Minibinder design against a Hymenobacter VbhA domain protein

A histidine, its ring able both to pack and to hydrogen-bond, marked one end of a mostly helical site on the target, an antitoxin VbhA domain-containing protein from Hymenobacter. All complexes described here were computed, and the outcomes were predictions drawn from them, not measurements.

Target sequence: MQVPTFALAAAGLTSEQLRARQERERHASNSVSILMSNGPAPSEEVMALMQRYVDGELTLDQVDELNRARLQATYGTPASTEQ

Starting 94-residue minibinder: DEEKEFLIERLNSILFKILIEVDEIKSAIKGGANRKDNRKKFRKGIRKRQKTVKELKGIAKETKPELAESVEKLFKTLEKLLDKLMALVDELED

In silico complex, binder last:
Amino acid sequence: MQVPTFALAAAGLTSEQLRARQERERHASNSVSILMSNGPAPSEEVMALMQRYVDGELTLDQVDELNRARLQATYGTPASTEQ
Amino acid sequence: DEEKEFLIERLNSILFKILIEVDEIKSAIKGGANRKDNRKKFRKGIRKRQKTVKELKGIAKETKPELAESVEKLFKTLEKLLDKLMALVDELED
Repeated sequence: MQVPTFALAAAGLTSEQLRARQERERHASNSVSILMSNGPAPSEEVMALMQRYVDGELTLDQVDELNRARLQATYGTPASTEQ
Repeated sequence: DEEKEFLIERLNSILFKILIEVDEIKSAIKGGANRKDNRKKFRKGIRKRQKTVKELKGIAKETKPELAESVEKLFKTLEKLLDKLMALVDELED
């Protein structure tokens, strides 16, 4: 039995909301599987952002922006990279 | 060491975004509506990510060649996926 990569859906979602969440979860789970085949698993911080994407709290662009800000805060402003 | 973590995290974030976009483009192909606007949006994003991957690869090779070698598979995967993604977007041209 596979362990779920992402937390279970919150109670109270409509059928349409649940379907949309399941699709986001499928996309995110497929991505994690491929990432693990190509190198180290995503960090806990990245996984937390992906959970928020699956839950519909963040868009994919917002996940990207938050991750970039986190890396800048952790490692400072990279001299060689400006995204 | 910290440079490796930064690079891996950056590349993984790009890869994750690419993998989600594959499914979004496939959905847009099936939906059929707003094909020209969707094509323009997706191409812009793909070109931006191609540029970013090229820049990160160049910087890694210039400053830390052994680091660039240690993640070469990830660079190759990103480049291949972005080429495939561009080809998928071309299916929106009808």

Each step swapped binder residues in the parent, the best design so far, and was judged against it.

Step 1. I20Q and S27H changed the binder's first helix, where Ile20 lay against target His27, Tyr53 and Leu60, and Ser27 had no stable contact. Predicted affinity was lower. No reliable complex emerged; a polar amide may have suited that hydrophobic patch poorly, but neither swap was tested alone.

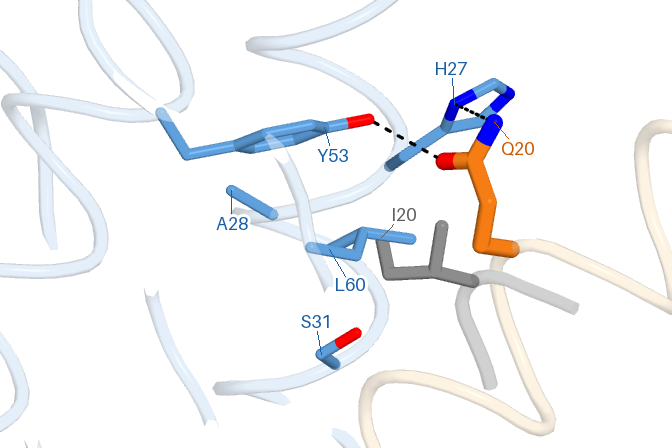
I20Q beside target His27, Tyr53 and Leu60, with the old side chain gray, the new one orange and target residues blue. These views use one predicted model apiece and draw its polar contacts as dashes; the description keeps to bonds found in a majority of the models.

Step 2. I20K put lysine in place of the same isoleucine facing target His27, Tyr53 and Leu60. The result was a predicted loss. The binder's placement became uncertain, plausibly because burying a charge among rings and a leucine is costly.

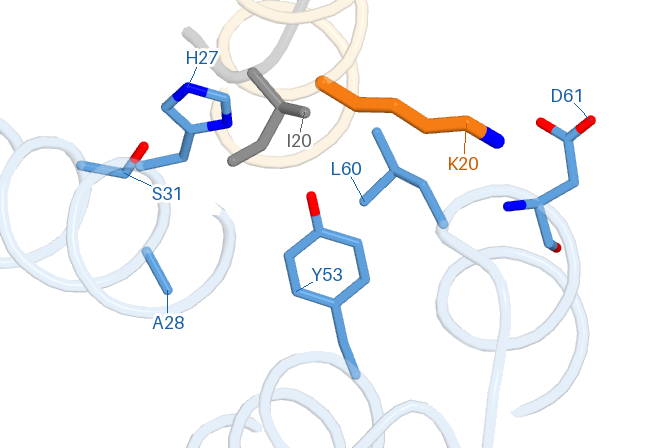
I20K, overlaid on the parent's pose, near target His27, Tyr53, Leu60 and Asp61.

Step 3. E5V replaced a glutamate early in the first helix that only grazed target Tyr75. It was predicted to be damaging. The model gave no dependable pose, and so faint an original contact did not explain why.

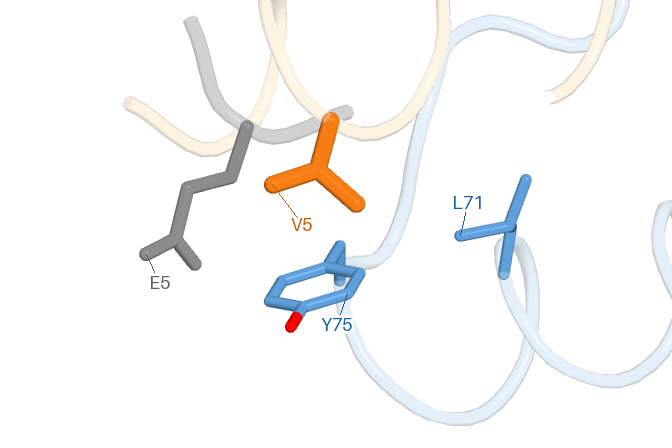
E5V near target Leu71 and Tyr75.

Step 4. D23A trimmed a first-helix aspartate that rested on target His27 and hydrogen-bonded to it. A large predicted gain made this the parent. Ala23 still touched the histidine, whose hydrogen bond passed to binder Ser27. Binder Asn12 bonded to the backbone of target Pro40 and binder Leu74 met target Leu35, although binder Glu9 lost its bond to target Ser43. Removing a partly buried carboxylate probably let the helix settle more favorably.

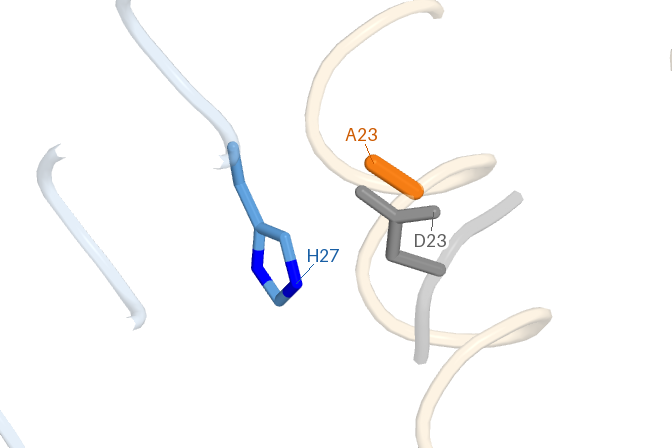
D23A beside target His27.

Step 5. S13A and F16Y altered the middle of the first helix. Ser13 had hydrogen-bonded to target Asn67, while Phe16 sat in a largely hydrophobic pocket including target Val32, Leu35, Val46 and Met50. Predicted affinity was far lower, with no trustworthy pose. A buried tyrosine hydroxyl, the missing serine bond, or both could have been responsible.

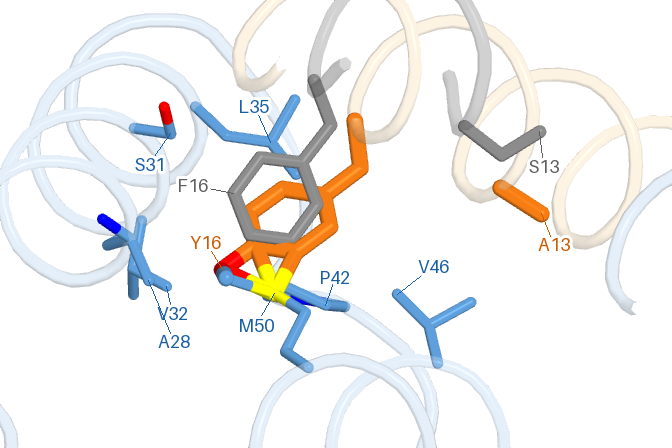
F16Y and S13A with target Val32, Leu35, Pro42, Val46 and Met50.

Step 6. L81Y enlarged a third-helix leucine that just brushed target Ile34. This brought a predicted loss. Tyr81 packed against that isoleucine and new contacts formed elsewhere, but binder Phe16 drew away from target Val32, Pro42 and Val46. The bulkier ring may have disturbed the binder's seating.

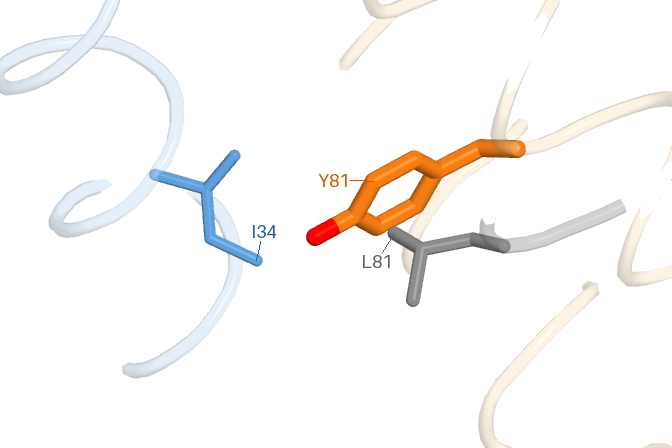
L81Y beside target Ile34.

Step 7. R10E reversed the charge of a first-helix arginine that formed a salt bridge with target Asp64 and lay against target Arg68 and Leu71. L74E replaced a third-helix leucine touching target Leu35 and Asn38. Together they were predicted to be severely damaging. The pose shifted, with Glu10 engaging target Asn67 and Arg70 and Glu74 holding no lasting contact. The new polar pairings apparently could not repay the lost packing, though each swap's share was unresolved.

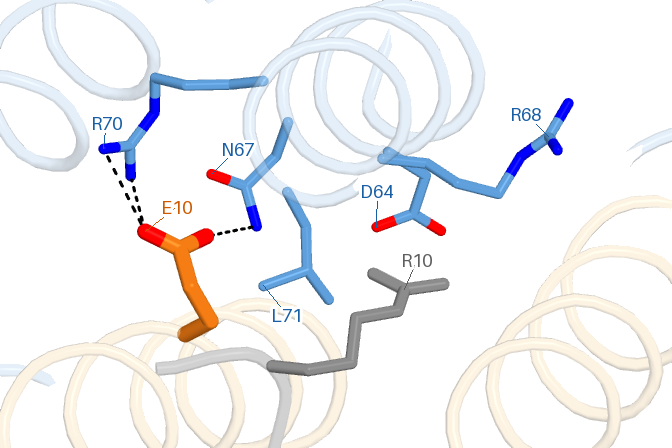
R10E among target Asp64, Asn67, Arg68, Arg70 and Leu71.

Step 8. E9Q neutralized a first-helix glutamate that paired with target Arg70 and touched target Leu71, while A23F enlarged the alanine on target His27. Predicted affinity was higher, and both swaps were carried forward. Gln9 gave up the salt bridge, kept the leucine contact, and added packing and a hydrogen bond with target Tyr75. Phe23 spread across target His27, Asn30 and Ile34. Broader coverage at either position might have supplied the benefit.

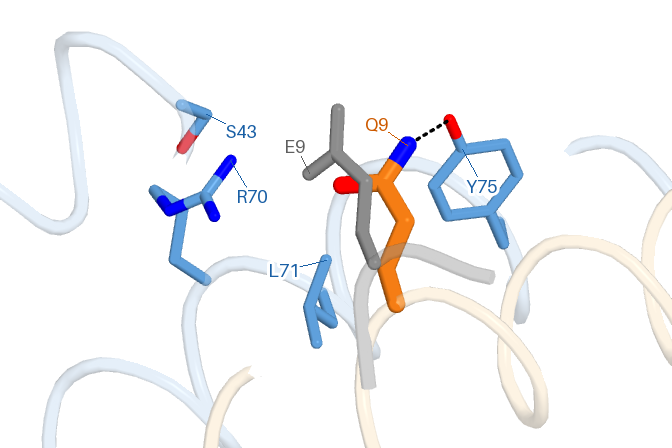
E9Q with target Ser43, Arg70, Leu71 and Tyr75.

Step 9. R10H removed the arginine contacting target Asp64, Arg68 and Leu71, and I14F replaced an isoleucine one turn along that scarcely reached that aspartate. Predicted affinity was essentially unchanged, so the parent stayed. His10 retained only target Leu71, while Phe14 leaned on target Asp64. Added packing and less repulsion from target Arg68 may have offset the lost salt bridge.

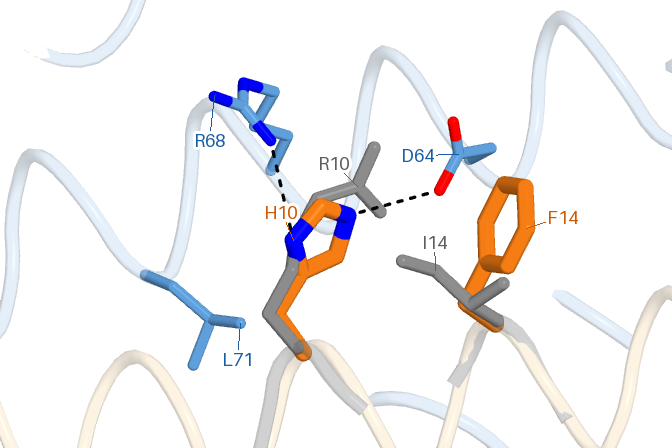
R10H and I14F near target Asp64, Arg68 and Leu71.

Step 10. F23Y added a hydroxyl to the ring covering target His27, Asn30 and Ile34. The swap was predicted to be tolerated, without advantage, and was not kept. Tyrosine touched the same residues, suggesting that its hydroxyl contributed little.

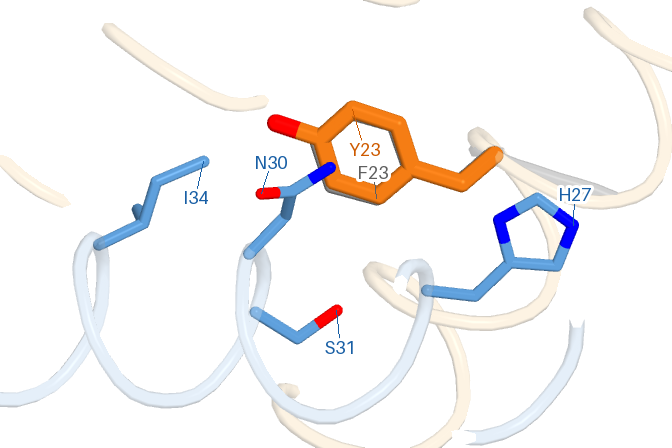
F23Y against target His27, Asn30 and Ile34.

Step 11. L19V shortened a first-helix leucine nestled against target Ser31, Ile34 and Leu35. A large predicted loss followed. Val19 reached only the serine, and binder Gln9 and Asn12 lost hydrogen bonds to target Tyr75 and Pro40, respectively. Valine seemed too short to span this hydrophobic surface, loosening the interface farther along.

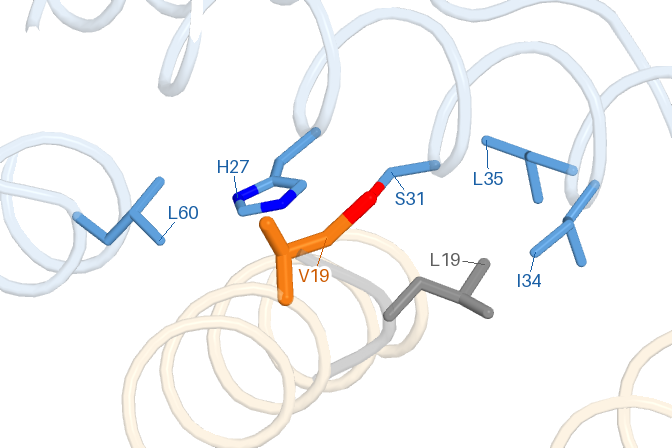
L19V facing target Ser31, Ile34 and Leu35.

Step 12. R10V removed the arginine bridging to target Asp64, and L19F enlarged the leucine on target Ser31, Ile34 and Leu35. Predicted affinity fell sharply. The binder could not be placed with confidence; crowding by the rigid ring, loss of the arginine's contacts, or both were possible causes.

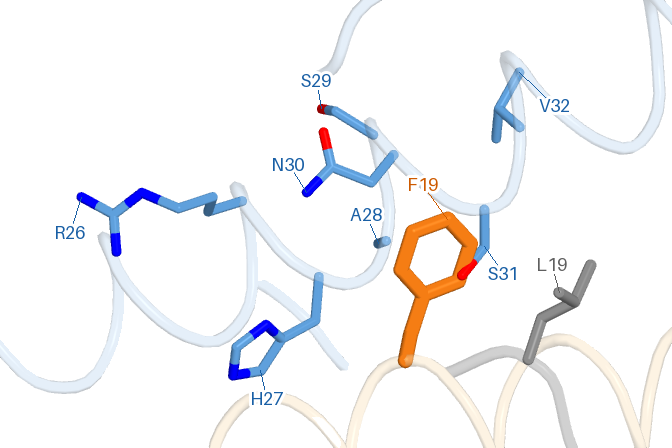
L19F, overlaid on the parent's pose, near target His27, Asn30 and Ser31.

Step 13. L67M exchanged a third-helix leucine that had no persistent target contact. It was predicted to be neutral, and the parent was retained. Binder Met67 likewise stayed clear of the target, which probably explained the indifference.

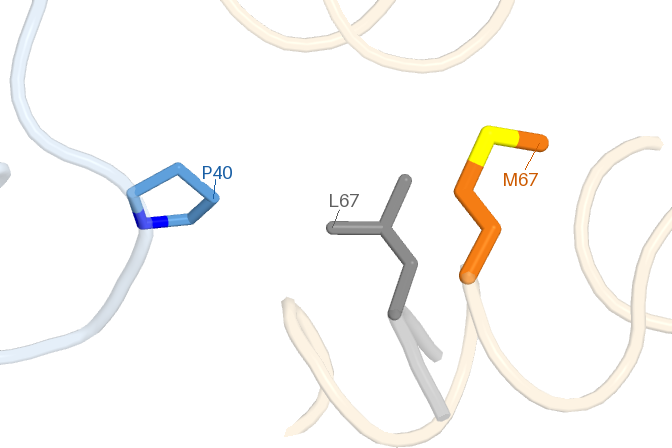
L67M with target Pro40.

Step 14. Q9V replaced the glutamine that lay along target Leu71 and hydrogen-bonded to target Tyr75. This was predicted to be highly damaging, and no convincing complex formed. Valine presumably lacked the reach and polar tip that both glutamate and glutamine had offered.

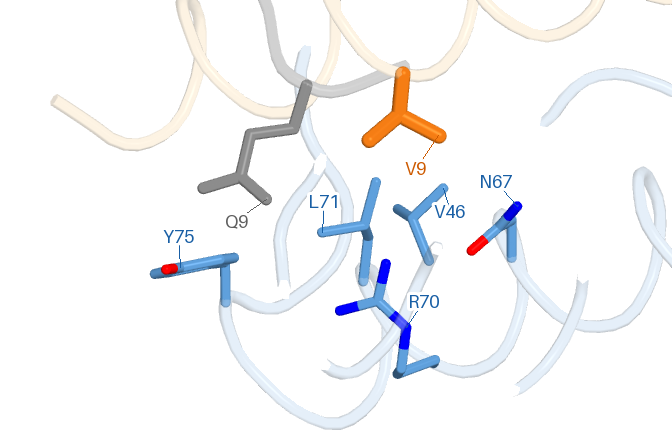
Q9V among target Val46, Asn67, Arg70, Leu71 and Tyr75.

Step 15. I20V took one carbon from the isoleucine, which by then touched target Ala28, Met50, Tyr53 and Leu60 and bonded through its backbone to target Ser31. The swap was predicted to be advantageous and entered the parent. Val20 kept that bond and sat against target His27, Tyr53 and Leu60. Binder Ile8 reached target Pro40, binder Gln9 traded its bond with target Tyr75 for contacts with target Ser43 and Asn67, and binder Phe16 left target Pro42 and Val46. A smaller, still nonpolar side chain may have let the helix reseat.

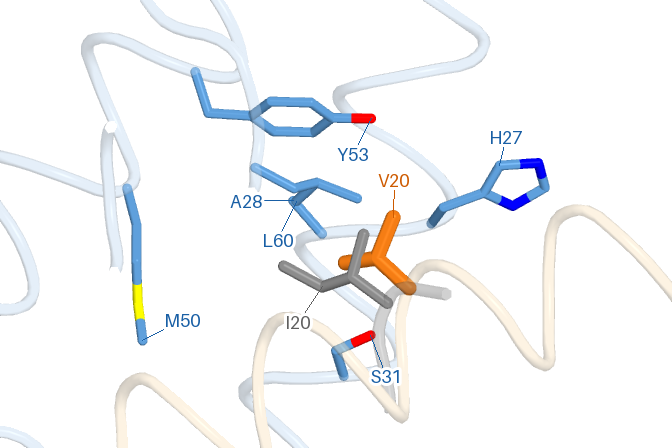
I20V with target His27, Ala28, Met50, Tyr53 and Leu60.

Step 16. E24A removed a first-helix glutamate hydrogen-bonded to target Tyr53. Predicted affinity stayed about level, and the swap was not adopted. Ala24 only skimmed target His27, so the lost bond was probably worth little, perhaps because water could substitute.

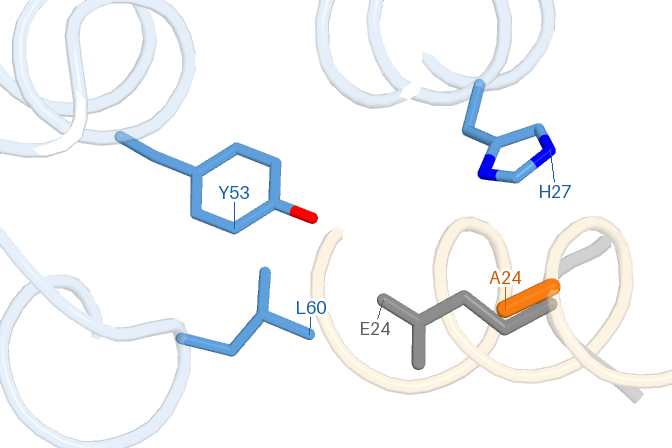
E24A near target His27, Tyr53 and Leu60.

The best design came from step 15. It carried E9Q, I20V and D23F (by way of alanine), and its predicted affinity was far higher than the start's, with a confidently modeled interface.

Final sequence: DEEKEFLIQRLNSILFKILVEVFEIKSAIKGGANRKDNRKKFRKGIRKRQKTVKELKGIAKETKPELAESVEKLFKTLEKLLDKLMALVDELED

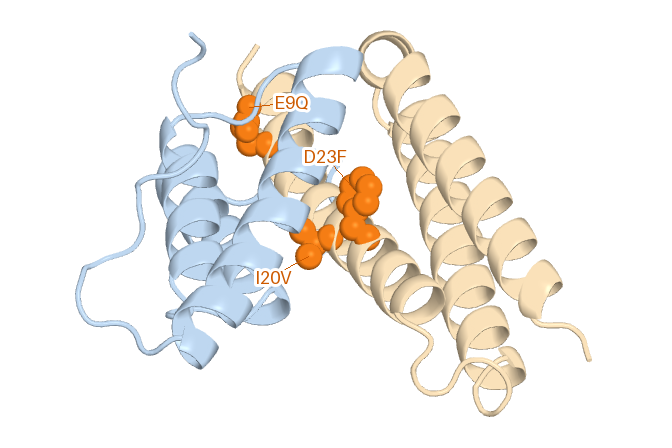
The final complex, with the target pale blue, the binder pale orange and side chains differing from the start as orange spheres.

The predictions favored a nonpolar stripe along the binder's first helix: Phe16 among target Val32, Leu35 and Met50, a leucine at 19 long enough to reach target Ile34 and Leu35, and a compact valine at 20 against target Tyr53 and Leu60. Beside target His27, binder position 23 did better without aspartate; alanine gave a large predicted gain, and phenylalanine and tyrosine were comparable to each other. Binder position 9 suited a long polar side chain. Binder Asn12 and Ser13 supplied hydrogen bonds and Leu74 added third-helix packing, though their individual worth was untested.

The predictions argued against lysine at binder position 20, valine at 5, 9 or 19, and tyrosine at 81. Gln20, Tyr16, Phe19 and Glu74 also looked best avoided in the binder, with less certainty because each came with a second swap.